Researcher: The target is a bacterial mRNA interferase of the RelE/StbE family, and the binder is a nanobody.

Target sequence: MAERKRLDFSISFRRAYQQLPAEIQAKVDKQLRLFKNNPGHPSLKIHPIRGTDGIWEAYVDIHYRFTFEIHKDWYLFRMVGTHDILKKEARR

Starting nanobody: QVQLVETGGGLVQPGGSLRLSCAASGFTFKLTNMGWARQVPGKGLEWVSRIYAKDDTDYQDSVKGRFTISRDNAKSTVYLQMNSLKPEDTAVYYCAKLDGGGSGEPDLWGQGTQVTVSS

Here is the predicted structure of the unmutated complex.
């Protein structure tokens, strides 16, 4: 059985999350629960962000995404927000 | 304001139990890793237990099976249930807010609560 990795959250993620509307926070919570149980769940729509060194993106809804890194024993969640904000994070 | 306030320390006989609480405010508690460390008299600060944002835990070997860390996200509170206490557990216990990044460096400490295990 594959070893489950811990989820860890950057300061930037935690600050951005706090600023989200409550309904979006609830969607993020649902997606994080799915991620913890099965990062391969199709509703997460996980894909690498082209042009970055090991940064991945997951789906929240039509407007919102979050980004993360994959480490040996843990995931680091980097940022959450609208597609435009995450695009600025990954590219300038 | 980011704050951590510990309560629940005291004097207890060997074999007894105590439950420490750490009330947190000023940050997104449910996404934050938390921990307990202790300052044993005459020794340095040592980690006791950590609880990660999604409830994974770890423990110092000397407390495994006796201590249980837990969290209540609705109350923004982390707990340390300490059973089968020994004189060697005598220390000031500190709650810590851990930075993200795996190993979890503390970025904020509480003021501490004294636990004394003595007959």
């Amino acid at each position: 059985m594959a070893e489950r990795k811990r989820l860890d959250f950057s300061i930037s993620f935690r600050r951005a999350y706090q600023q989200l509307p409550a309904e979006i926070q609830a969607k993020v919570d649902k997606q994080l629960r799915l991620f913890k149980n099965n990062p391969g769940h199709p509703s997460l729509k996980i894909h690498p962000i082209r042009g970055t060194d090991g940064i991945w993106e997951a789906y929240v809804d039509i407007h919102y995404r979050f980004t993360f890194e994959i480490h040996k024993d843990w995931y680091l969640f980097r940022m959450v927000g609208t597609h435009d904000i995450l695009k600025k994070e990954a590219r300038r | 304001q980011v704050q951590l306030v510990e309560t629940g320390g005291g004097l207890v006989q060997p074999g007894g139990s105590l439950r420490l609480s750490c009330a947190a405010s000023g940050f997104t508690f449910k996404l934050t890793n938390m921990g307990w460390a202790r300052q044993v008299p005459g020794k340095g600060l040592e980690w006791v237990s950590r609880i990660y944002a999604k409830d994974d835990t770890d423990y110092q070997d000397s407390v495994k099976g006796r201590f249980t860390i837990s969290r209540d996200n609705a109350k923004s509170t982390v707990y340390l249930q300490m059973n089968s206490l020994k004189p060697e557990d005598t220390a000031v216990y500190y709650c810590a807010k851990l930075d993200g990044g795996g190993s979890g460096e503390p970025d904020l400490w509480g003021q501490g609560t004294q636990v004394t295990v003595s007959s």

What does the site look like?

Modeller: Numbering runs sequentially along each chain, not by an antibody scheme. The target offers a strand from Arg6 to Phe9 and neighboring helices. Its Leu7, Phe9, Phe13, Tyr17 and Leu32 form a hydrophobic surface, bordered by basic Arg6, Arg14, Arg33 and Lys36 and acidic Asp8 and Asp29. All structures and binding outcomes here are computed predictions, not measurements.

Researcher: In the binder's CDR1, Thr32 hydrogen-bonds to target Arg14. What does T32W do?

Modeller: The calculation disfavors it, so the starting design remains the running best. The mutant has no reliable pose. Tryptophan may be too bulky here, and it removes threonine's hydroxyl.

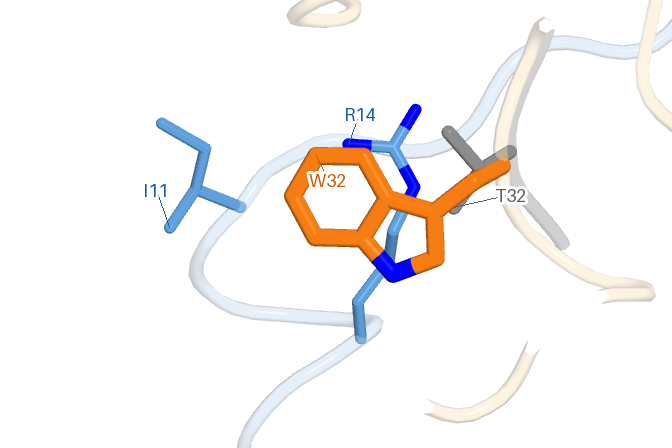
T32W near target Ile11 and Arg14, with the old side chain in gray, the new one in orange and target residues in blue. Dashes in these pictures mark polar contacts in a single prediction; only those that persist from model to model count as bonds in the text.

Researcher: Binder Lys54, in CDR2, rests against target Leu7, Phe9, Leu32 and Lys36. How does K54G fare?

Modeller: It is favored by the calculation and becomes the running best. Gly54 only grazes target Leu7 and Lys36. Removing a positive charge beside that lysine and a hydrophobic patch plausibly outweighs the lost packing.

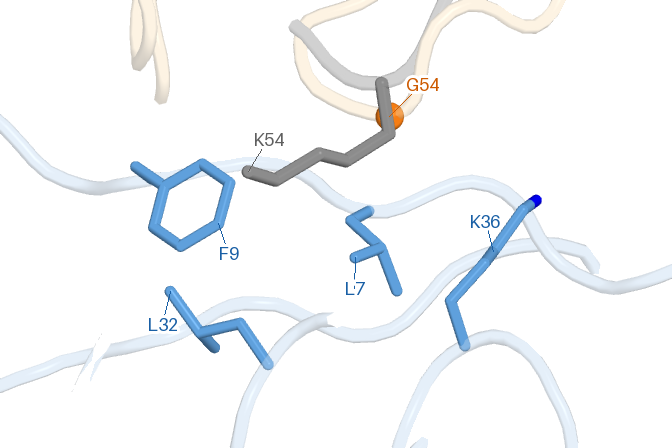
K54G with target Leu7, Phe9, Leu32 and Lys36.

Researcher: What about D99R in CDR3, where binder Asp99 has only marginal contact with target Asp8?

Modeller: The calculation favors this mutation, and it is carried forward with K54G. Binder Arg99 hydrogen-bonds through its backbone to target Arg14, while binder Gly101 gains a backbone-to-backbone hydrogen bond with target Phe9. Since these use the binder's main chain, the loop may simply sit better, perhaps helped by losing a negative charge near target Asp8.

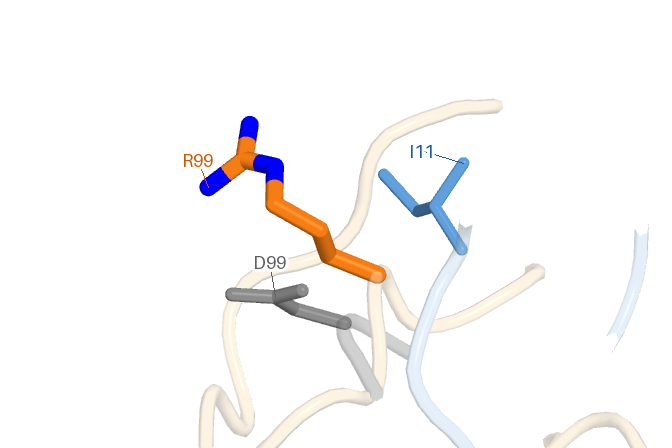
D99R with target Ile11.

Researcher: Binder Leu31, in CDR1, nestles among target Phe9, Phe13, Arg14 and Tyr17, while Gly100 in CDR3 brushes target Asp8, Phe9 and Arg14. What happens with L31V/G100M?

Modeller: That pair is strongly disfavored and is dropped. No dependable pose emerges. Valine may fall short of the aromatic cluster, or methionine may crowd the loop, but their effects cannot be separated.

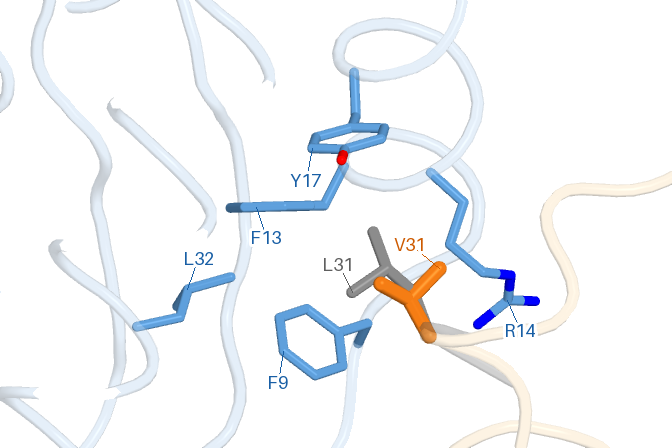
L31V laid onto the earlier design's pose, with target Phe9, Phe13, Arg14, Tyr17 and Leu32.

Researcher: In CDR2, binder Gly54 now just skims target Lys36, and binder Asp55 has no consistent partner. What of G54Y/D55G?

Modeller: Favored by the calculation, both mutations join the running best. Tyr54 lies against target Leu7, Phe9, Leu32, Arg33 and Lys36, while Gly55 makes no lasting contact. The ring probably covers the patch without bringing back lysine's charge. Glycine could also ease the loop's turn, so neither mutation gets sole credit.

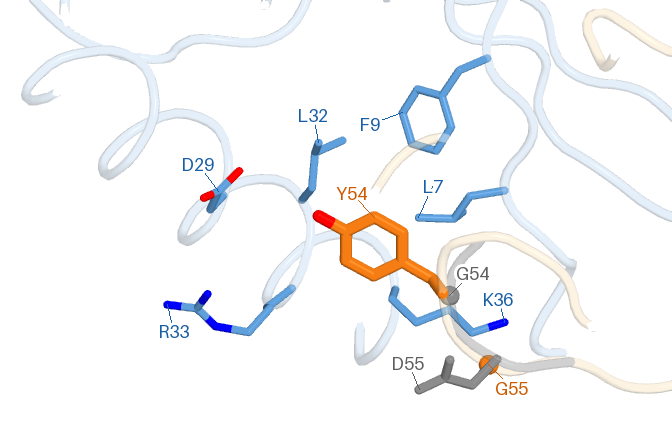
G54Y/D55G with target Leu7, Phe9, Asp29, Leu32, Arg33 and Lys36.

Researcher: Also in CDR2, binder Asp56 leans on target Arg6 and forms a salt bridge with target Lys36. How does D56Q compare?

Modeller: It is disfavored, so aspartate stays. Gln56 still contacts target Arg6 and adds a hydrogen bond to its backbone, but the salt bridge is gone. A negative charge seems to suit this basic edge better than a neutral amide.

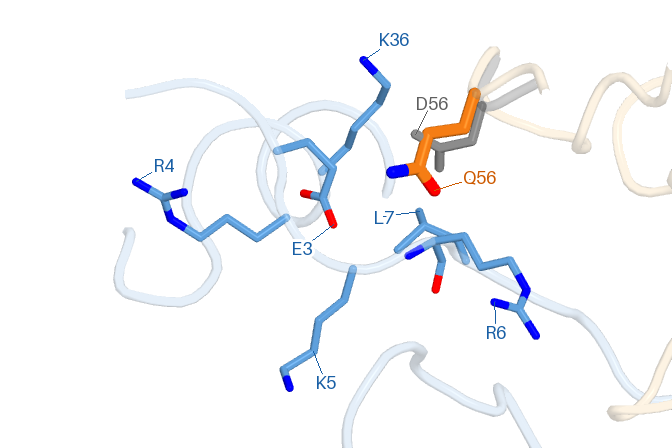
D56Q with target residues including Lys5, Arg6, Leu7 and Lys36.

Researcher: Binder Tyr54 covers target Leu7, Phe9, Leu32, Arg33 and Lys36. What is the prediction for Y54D?

Modeller: The calculation heavily disfavors it, and tyrosine is kept. The mutant cannot be placed with confidence. Although basic residues are nearby, a short, charged side chain probably cannot replace a ring over hydrophobic surface.

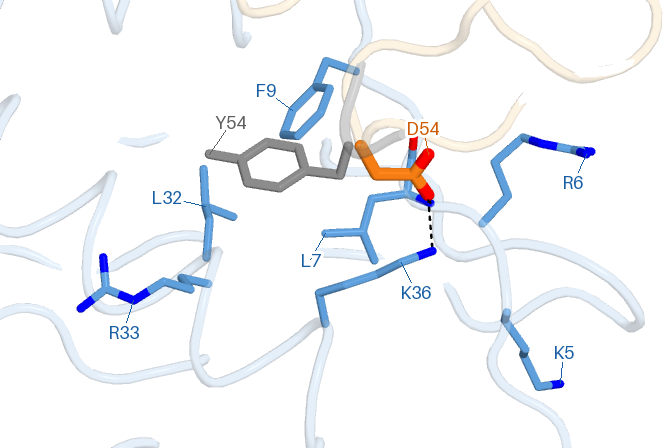
Y54D with target residues including Leu7, Phe9, Leu32, Arg33 and Lys36.

Researcher: T28I/Y54K changes that same tyrosine along with Thr28 in CDR1, which touches target Tyr17 and hydrogen-bonds to target Gln18. What follows?

Modeller: This mutant is strongly disfavored, leaving the running best unchanged. Its pose is uncertain. Isoleucine lacks threonine's hydroxyl, and lysine returns a positive charge to a basic neighborhood, so either could contribute.

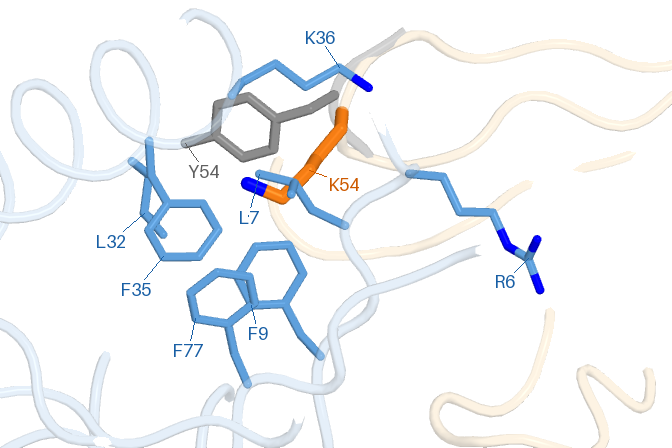
Y54K laid onto the earlier design's pose, with target residues including Leu7, Phe9, Leu32 and Lys36.

Researcher: And L31F, at the binder leucine that contacts target Phe9, Phe13, Arg14 and Tyr17?

Modeller: The calculation disfavors it by a wide margin, so leucine remains. Phe31 keeps those partners and also reaches target Leu32, but binder Thr28 loses its packing against target Tyr17. The larger ring may displace CDR1, a reminder that touching more residues need not mean fitting better.

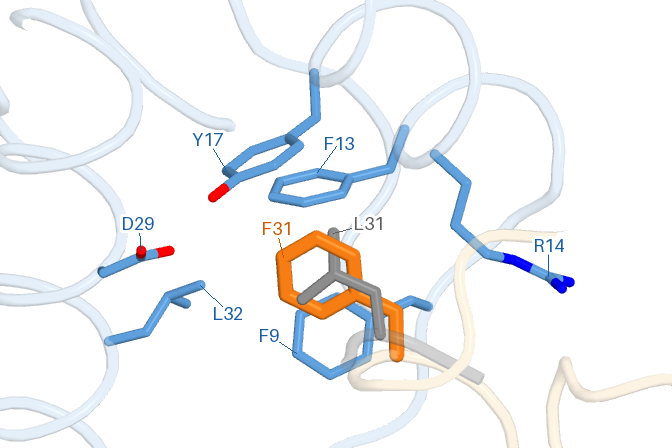
L31F with target Phe9, Phe13, Arg14, Tyr17, Asp29 and Leu32.

Researcher: In CDR3, the backbone of binder Gly101 hydrogen-bonds to target Asp8 and to the backbone of target Phe9. How does G101W do?

Modeller: It is sharply disfavored and is not kept. There is no trustworthy pose to inspect. Glycine presumably lets the loop approach the target strand in a way that a bulky residue hinders.

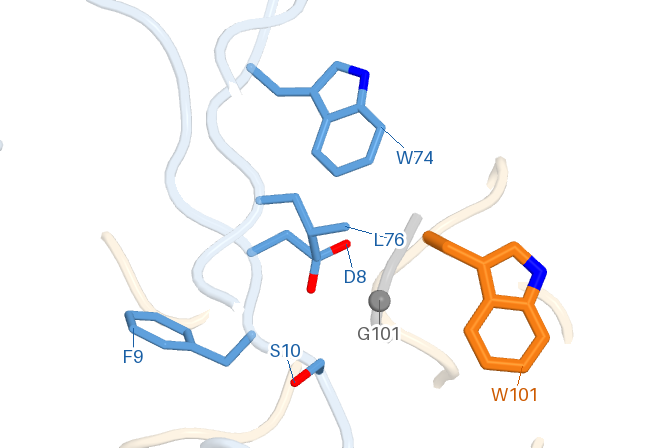
G101W laid onto the earlier design's pose, with target Asp8, Phe9, Ser10, Trp74 and Leu76.

Researcher: K30Q/G101F alters that glycine and Lys30 in CDR1. The lysine lies along target Tyr17, hydrogen-bonds to it and forms a salt bridge with target Asp29. What is the result?

Modeller: The calculation strongly disfavors the pair, and neither is adopted. Gln30 retains only the packing against target Tyr17. Phe101 keeps the bond to target Asp8 and meets target Ser10 and Leu76, but loses the backbone bond to Phe9. Elsewhere, binder Thr28 gains packing with target Arg14 and Gln18, and binder Tyr54 a hydrogen bond to target Asp29. However, binder Asp56 loses its packing with target Arg6, and binder Arg99 its bond to target Arg14. The lost polar interactions may outweigh the gains, though neither mutation is isolated.

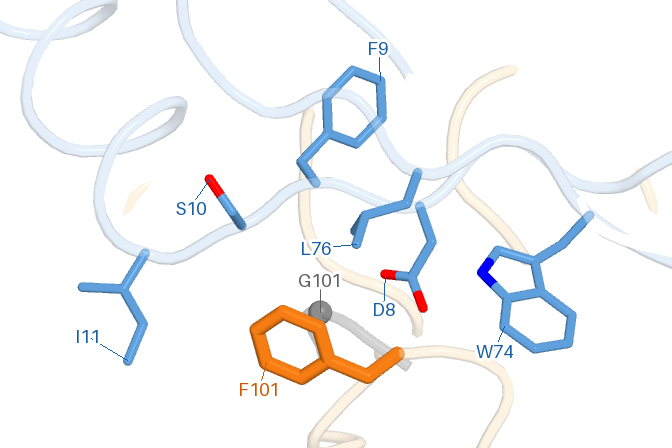
G101F with target Asp8, Phe9, Ser10, Ile11, Trp74 and Leu76.

Researcher: What about T28S/Y54R, changing the binder threonine beside target Tyr17 and Gln18, and the tyrosine on the patch around target Phe9 and Leu32?

Modeller: It is heavily disfavored, so the running best holds. The prediction settles on no convincing pose. Serine keeps a hydroxyl but loses a methyl group, while arginine may be repelled by target Arg33 and Lys36. Repulsion would fit the lysine results, but serine could share the blame.

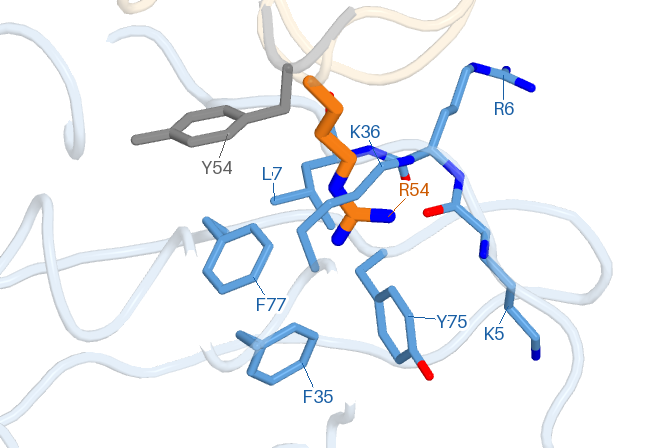
Y54R laid onto the earlier design's pose, with target residues including Arg6, Leu7, Phe35 and Lys36.

Researcher: Y54D/R99A replaces that tyrosine together with binder Arg99, whose backbone bonds to target Arg14. How does it come out?

Modeller: Strongly disfavored by the calculation, it is set aside. Asp54 contacts target Arg6, Leu7 and Lys36, with a hydrogen bond to the Leu7 backbone and a salt bridge to Lys36, but leaves Phe9, Leu32 and Arg33. Ala99 hardly reaches target Arg14. Binder Asp56 also loses its packing with target Arg6, and binder Gly101 its bond to target Phe9. Y54D alone is already strongly disfavored, which suggests that a salt bridge cannot stand in for the ring. The share due to R99A is unclear.

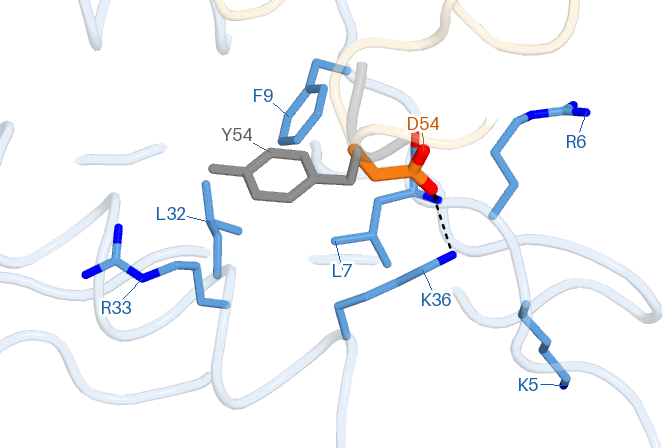
Y54D with target residues including Arg6, Leu7, Phe9, Leu32 and Lys36.

Researcher: Binder Asn33 in CDR1 hydrogen-bonds to target Asp8, and Tyr52 in CDR2 rests on target Arg6. What does N33T/Y52L change?

Modeller: The calculation is about neutral, and the running best stays. Thr33 makes only slight contact with target Asp8, while Leu52 still lies against target Arg6. Both positions may be tolerant, or a gain at one may offset a loss at the other.

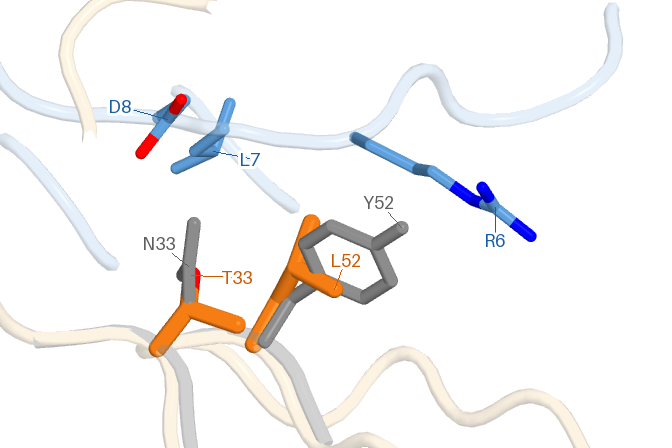
N33T/Y52L with target Arg6, Leu7 and Asp8.

Researcher: How about Y54T, at the binder tyrosine spanning target Leu7, Phe9, Leu32, Arg33 and Lys36?

Modeller: Threonine is strongly disfavored, so tyrosine stays. No pose is well supported. Being uncharged is apparently not enough, and a short, branched side chain probably cannot span the patch.

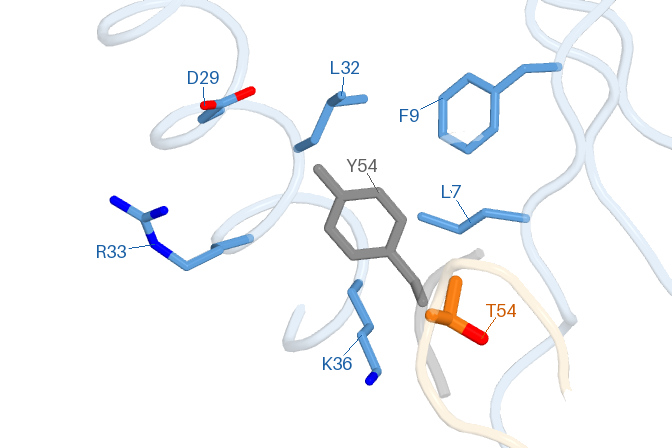
Y54T with target Leu7, Phe9, Asp29, Leu32, Arg33 and Lys36.

Researcher: Binder Gly102 in CDR3 hydrogen-bonds through its backbone to target Asp8. What does G102V do?

Modeller: The calculation disfavors it heavily, and glycine is retained. The mutant's placement is unresolved, but branched valine may restrict the backbone shape needed to reach target Asp8.

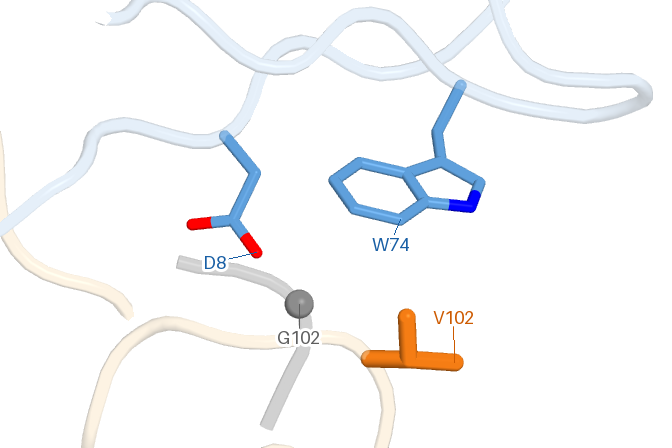
G102V laid onto the earlier design's pose, with target Asp8 and Trp74.

Researcher: Which design is best overall?

Modeller: It carries K54Y/D55G/D99R relative to the start. The calculation favors it strongly over the starting nanobody, and its interface is predicted with confidence.

Final sequence: QVQLVETGGGLVQPGGSLRLSCAASGFTFKLTNMGWARQVPGKGLEWVSRIYAYGDTDYQDSVKGRFTISRDNAKSTVYLQMNSLKPEDTAVYYCAKLRGGGSGEPDLWGQGTQVTVSS

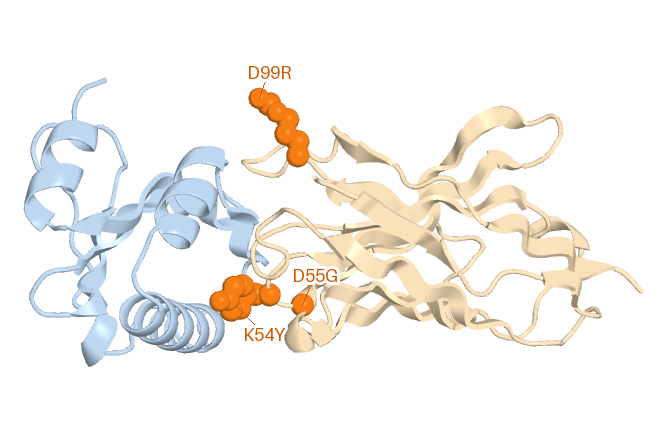
The final complex, with the target in pale blue, the binder in pale orange and the side chains that differ from the start as orange spheres.

Researcher: What does this target want from a binder?

Modeller: The predictions favor well-fitted cover for its hydrophobic surface: leucine at binder position 31, among target Phe9, Phe13 and Tyr17, and tyrosine at 54, over target Leu7, Phe9 and Leu32, accompanied by binder Gly55. At the edges they favor complementary charges, with binder Asp56 facing target Lys36 and, less certainly, binder Lys30 facing target Asp29. In CDR3 they favor arginine over aspartate at 99 and glycines at 101 and 102, where the backbone supplies the hydrogen bonds.

Binder positions 33 and 52 appear more forgiving. The predictions argue against a charged residue or threonine at 54, phenylalanine at 31, tryptophan at 32, a neutral amide at 56, and added bulk at 101 or 102.